A lone histidine sits on a strand of this binding site, among small hydrophobic side chains, glycines and acidic loop residues. The target is a RimJ/RimL family N-acetyltransferase from Micromonosporaceae, and the binder is a 77-residue minibinder.

Target sequence: MFPVRLVGRRVTLREVTTADAEAVGRVLGHPLVAERFPCEETPLRVPVGEPRAAYHLVVEKDAEVVGGGALRITSTTHGRGEICYVLHPDWWGQGLATETARLLVDLGLRDLGLHRIEATVDDDNGGAQRVCEKIGMRYEGRTRGYLQVGGVWRDSVRFATLAGDGG

Starting binder sequence: SREAEIVAGIREEYHSFRGSPLAAIVLDLFERAPGLSPRERARTSRAVRRALAAVPMSPRLRERLEELVRLAEERAR

Every structure and binding effect here is predicted by computer, not measured in a laboratory. Each round alters the running best, initially the starting binder.

## Round 1: positions 19 and 21

Binder G19 grazes target E41 and H56, while binder P21 rests on target V24 and L28. Would G19->F/P21->L make a stronger or a weaker candidate?

Stronger, the prediction says, and it becomes the running best. The pose shifts: L21 meets target V16, V24 and H56, and binder F17 reaches target G68, G69 and A70, while F19 finds no lasting partner. Leucine may fill this hydrophobic patch better than proline, but neither change is tested alone.

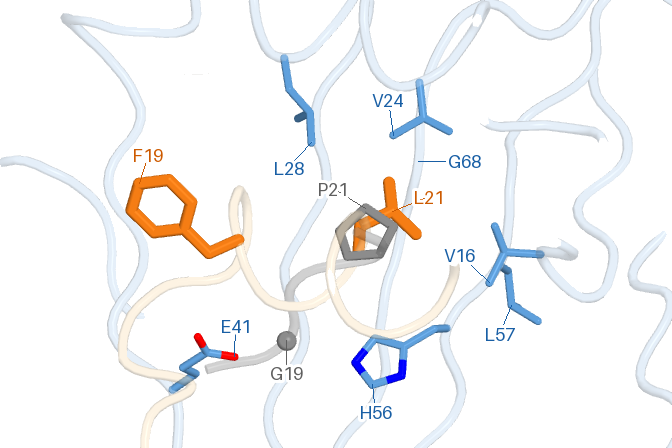
G19->F/P21->L, with old side chains gray, new ones orange, and target residues including V16, V24, L28 and H56 blue. These views use one predicted model apiece and draw its polar contacts as dashes; the text counts only contacts that most of the models share.

## Round 2: position 50

Binder R50 forms a salt bridge with target E22. What does R50->Y do to the strength of the complex?

Nothing notable is predicted, so R50 stays. Tyrosine holds no stable contact, which suggests that the lost salt bridge contributes little.

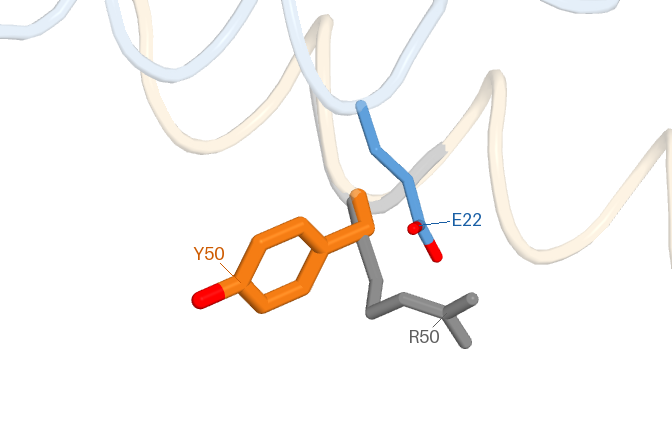
R50->Y beside target E22.

## Round 3: position 32

Binder R32 only brushes target T17 and T18. Would R32->K tighten or loosen the grip?

Neither, by the prediction, and R32 remains. Lysine skims target T17 and keeps the positive charge, probably a small difference at the interface's edge.

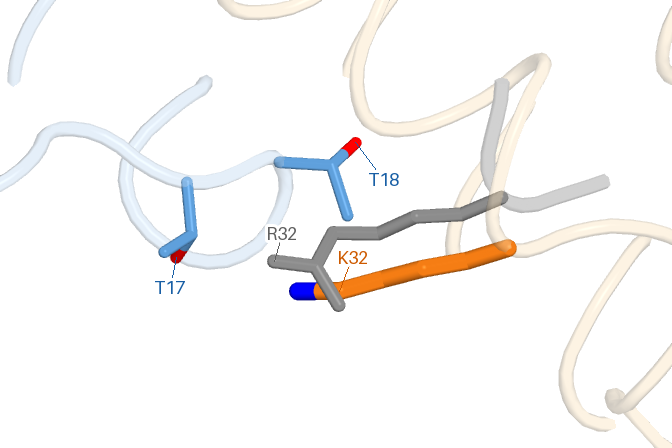
R32->K near target T17 and T18.

## Round 4: position 21

Binder L21 nestles against target V16, V24 and H56. True or false: L21->D would cost some binding.

True, and the predicted loss is large, so leucine stays. The variant cannot be placed reliably on the target, leaving its contacts unknown. Burying a carboxylate beside valines is a likely penalty.

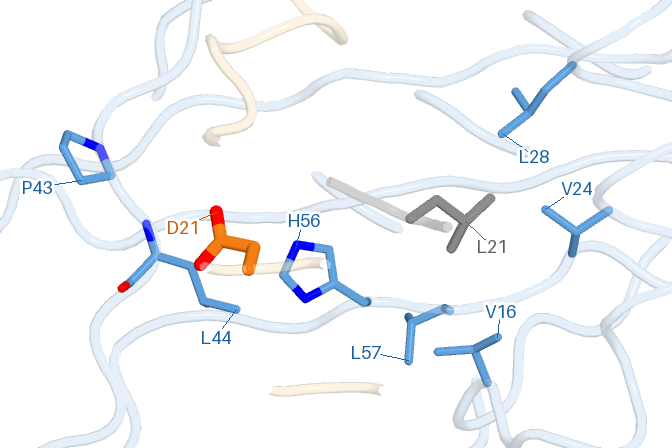
L21->D laid onto the earlier pose, with target V16, V24, L28 and H56.

## Round 5: position 21 again

L21->R replaces the same leucine against target V16, V24 and H56. Could you say whether this change is favourable?

It is predicted to be very unfavourable, and is dropped. Arginine lies against target H56 and G68 and hydrogen-bonds to the backbone of target L57 and G69. Those bonds apparently cannot repay the cost of leaving the valines and pulling a charge out of water.

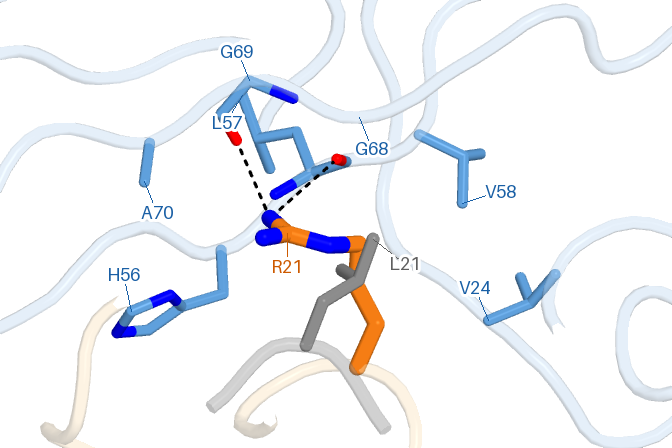
L21->R among target V24, H56, L57, G68 and G69.

## Round 6: positions 21 and 25

Binder L21 touches target V16, V24 and H56, and binder I25 covers target V16, T18, A21 and V24. Would L21->F/I25->A be a stronger or a weaker candidate?

Weaker, as modelled, so neither change is kept. F21 leaves the valines, contacting target H56, G68, G69 and A70, while A25 reaches only target A21. Uncovering the valines may explain the loss, and either change could contribute.

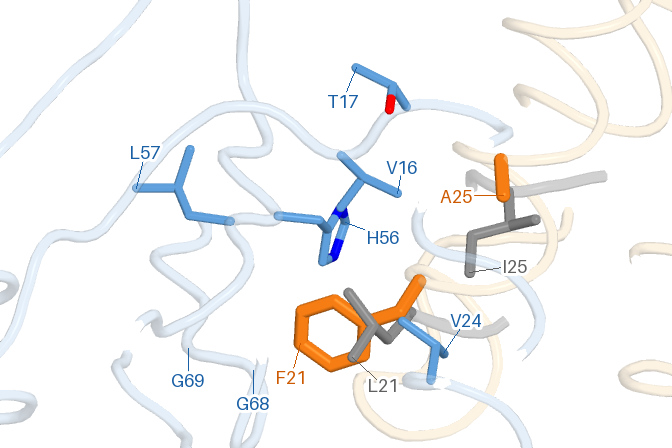
L21->F/I25->A with target V16, V24, H56, G68 and G69.

## Round 7: positions 25 and 29

Binder I25 spans target V16, T18, A21 and V24, whereas binder L29 hardly reaches target T18. What does I25->A/L29->Y do to the complex?

It is predicted to weaken it, and the running best stands. Y29 settles against target T18, but A25 retains only target A21, and binder L21 slips off target V16. The tyrosine's contact seems not to replace the lost hydrophobic packing.

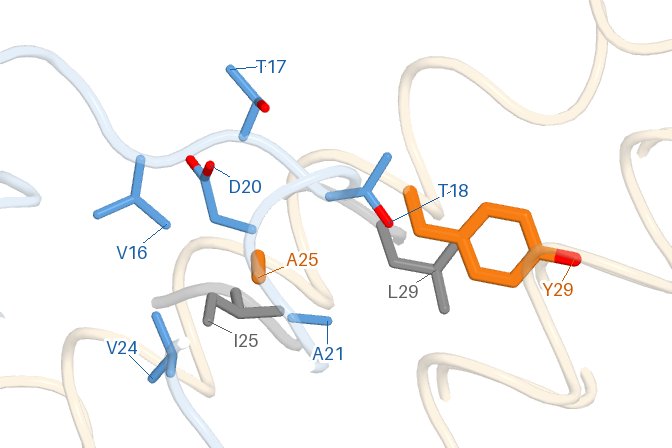
I25->A/L29->Y facing target V16, T18, A21 and V24.

## Round 8: position 14

Binder Y14, in a loop, has no consistent target partner in the running best. Would Y14->D tighten or loosen the grip?

Neither, the calculation suggests, so Y14 stays. Aspartate comes near the like charge of target E40, but water and loop flexibility may soften the repulsion.

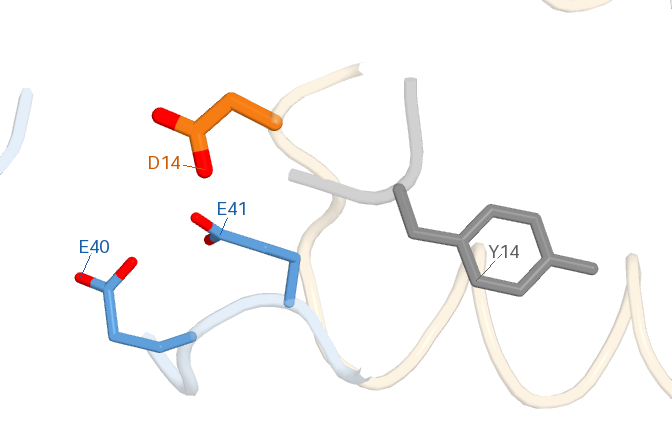
Y14->D near target E40 and E41, with the old binder laid onto the new pose.

## Round 9: position 51

Binder A51, on the third helix, sits against target A21. True or false: A51->L would cost some binding.

True, predicted binding falls, and alanine stays. Leucine touches target A21 and V24, but binder V48 loses target A21, and binder R18 moves its hydrogen bond from the backbone of target A34 to that of F37. The extra bulk may wedge closely fitted helices apart.

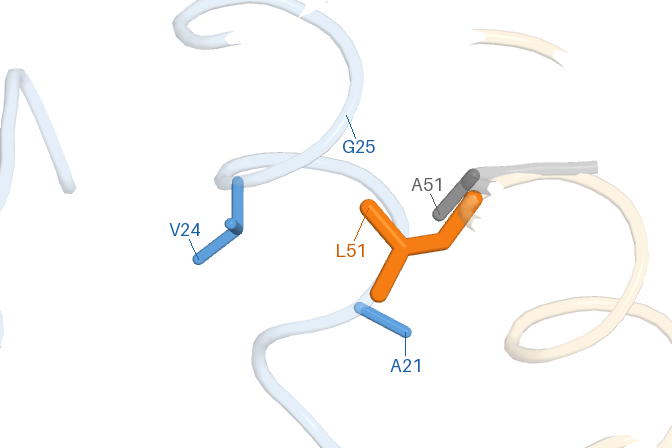
A51->L opposite target A21, V24 and G25.

## Round 10: positions 27 and 55

Binder L27 has no settled target contact, and binder V55 leans on target L28. Is L27->F/V55->L favourable for binding?

No, it is computed to be unfavourable and is set aside. F27 reaches target L44 and V46, and L55 keeps target L28. However, binder R18 and P56 lose target A34, and binder A51 loses target A21. Either larger side chain might be nudging the binder out of place.

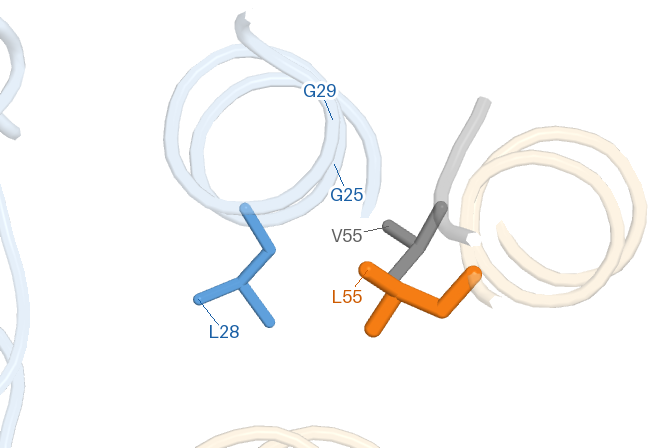
V55->L beside target G25, L28 and G29.

## Round 11: positions 11 and 25

Binder R11 shares a backbone hydrogen bond with target L44, and binder I25 lies across target V16, T18, A21 and V24. Would R11->P/I25->A be a stronger or a weaker candidate?

Weaker in the prediction, so the running best holds. P11 loses the bond and may strain the first helix, while A25 again touches only target A21. Every variant carrying I25->A has now fared worse, which implicates that change without isolating it.

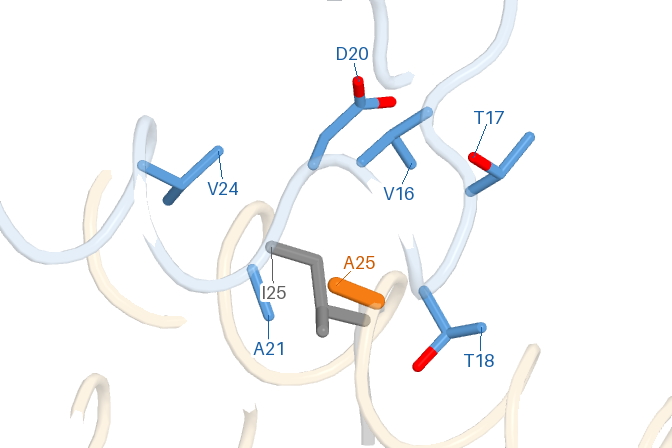
I25->A with target V16, T18, A21 and V24.

## Round 12: positions 17 and 27

Binder F17 lies against target C39, G68 to A70 and C84 to V86, while binder L27 lacks a regular partner. What does F17->I/L27->P do to the complex?

It weakens the modelled complex greatly, and is discarded. I17 keeps only target G69 and C84 to V86, and P27 gains no partner. Losing the broad ring could matter, as could a proline disrupting the second helix; this pair cannot separate the two.

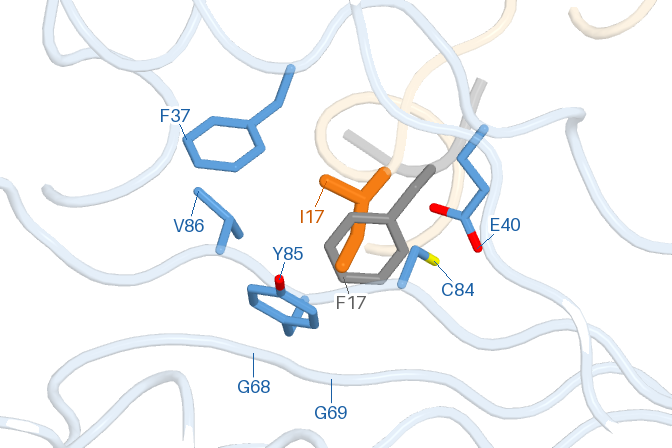
F17->I among target G68, G69, C84, Y85 and V86.

## Round 13: position 18

Binder R18 hydrogen-bonds to the backbone of target A34. Would R18->L tighten or loosen the grip?

Tighten it, by the prediction, and L18 joins the running best. Leucine meets target L28 and F37, nonpolar neighbours that probably suit it better than they suit arginine. Binder E12 also gains target V48, and binder Y14 gains target V46 and a backbone hydrogen bond with target L44.

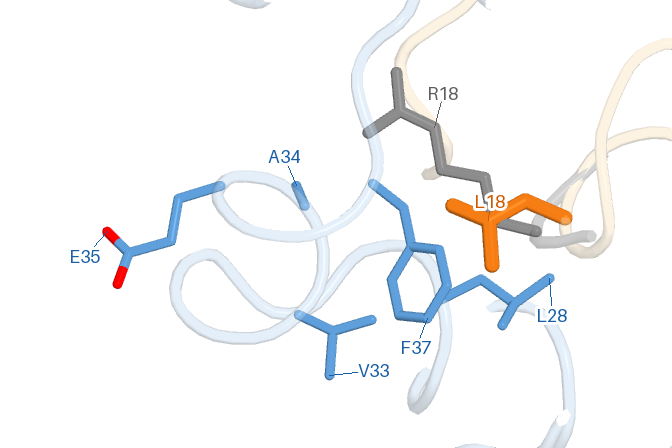
R18->L near target L28, A34 and F37.

## Round 14: positions 21 and 24

Binder L21 now contacts target V16, V24 and L28, and binder A24 touches target H56. True or false: L21->T/A24->H would cost some binding.

True, with a large predicted loss, so both changes are dropped. H24 still meets target H56, but T21 merely grazes target V24 and H56. A short, polar residue failing to fill the patch fits the earlier results at binder position 21, though H24 may share the blame.

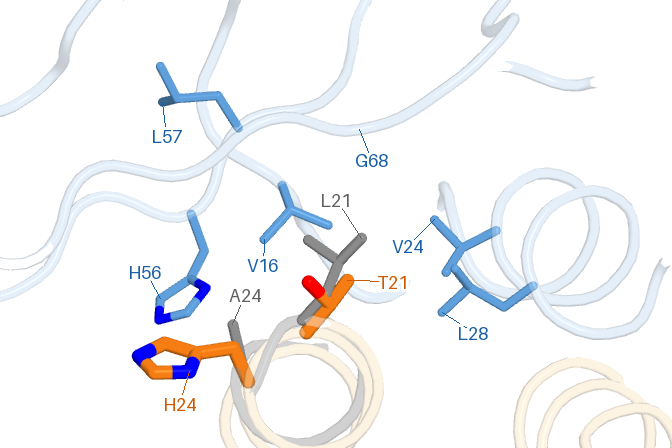
L21->T/A24->H with target V16, V24, L28 and H56.

## Round 15: position 54

Binder A54 makes only glancing contact with target G25 and G29. Could you say whether A54->R is favourable?

It is predicted to be neutral, and alanine stays. Arginine lies along target G25 and R26, where the nearby positive charge may offset the added contact.

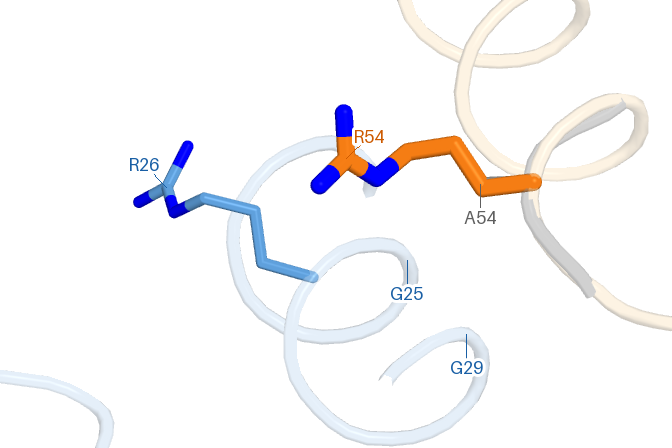
A54->R beside target G25, R26 and G29.

## Round 16: positions 10 and 54

Binder I10 has no persistent target contact, and binder A54 skims target G25 and G29. Would I10->L/A54->R be a stronger or a weaker candidate?

Neither; it is computed to be about equivalent and is not kept. R54 again meets target G25 and R26, while L10 finds no partner, so this conservative addition seems to matter little.

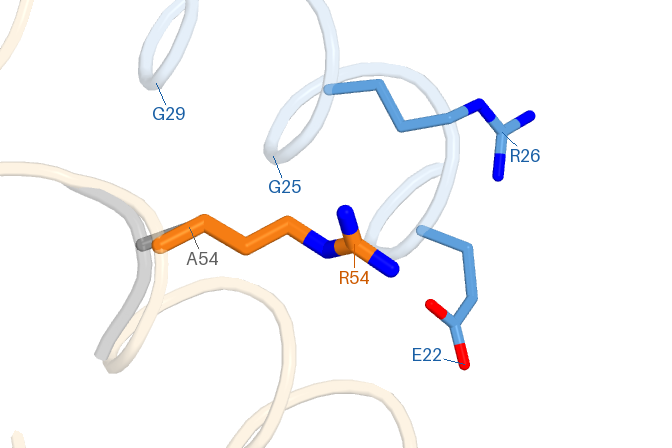
A54->R with target E22, G25, R26 and G29.

## What this target wants

The overall best carries G19->F/P21->L and R18->L. It is predicted to bind far better than the start, with a confidently modelled interface.

Final binder sequence: SREAEIVAGIREEYHSFLFSLLAAIVLDLFERAPGLSPRERARTSRAVRRALAAVPMSPRLRERLEELVRLAEERAR

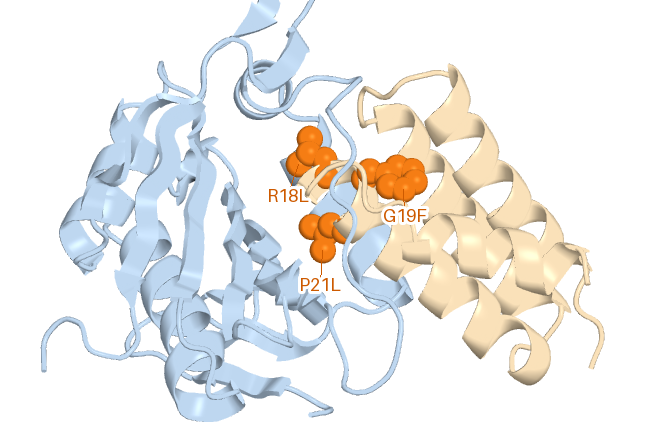
The whole final complex, with the target pale blue, the binder pale orange and the changed side chains L18, F19 and L21 as orange spheres.

The predictions favour a hydrophobic face on the binder's second helix. Binder L21 and I25 cover target V16 and V24, binder L18 meets target L28 and F37, and the ring of binder F17 lies on the strands around target G69 and Y85. Hydrogen bonds border this face, from binder S20 to target R72 and from binder D28 to the backbone of target T18. On the third helix, a small residue is favoured at position 51, opposite target A21.

The changes tried at binder positions 10, 14, 32, 50 and 54 make little predicted difference, although Y14 is tested before it engages target L44 and V46. The predictions argue most clearly against charge at binder position 21, and also against bulk at 51. Paired changes add less certain warnings against threonine or phenylalanine at 21, shrinking 17 or 25, enlarging 27 and 55 together, and placing proline within a helix.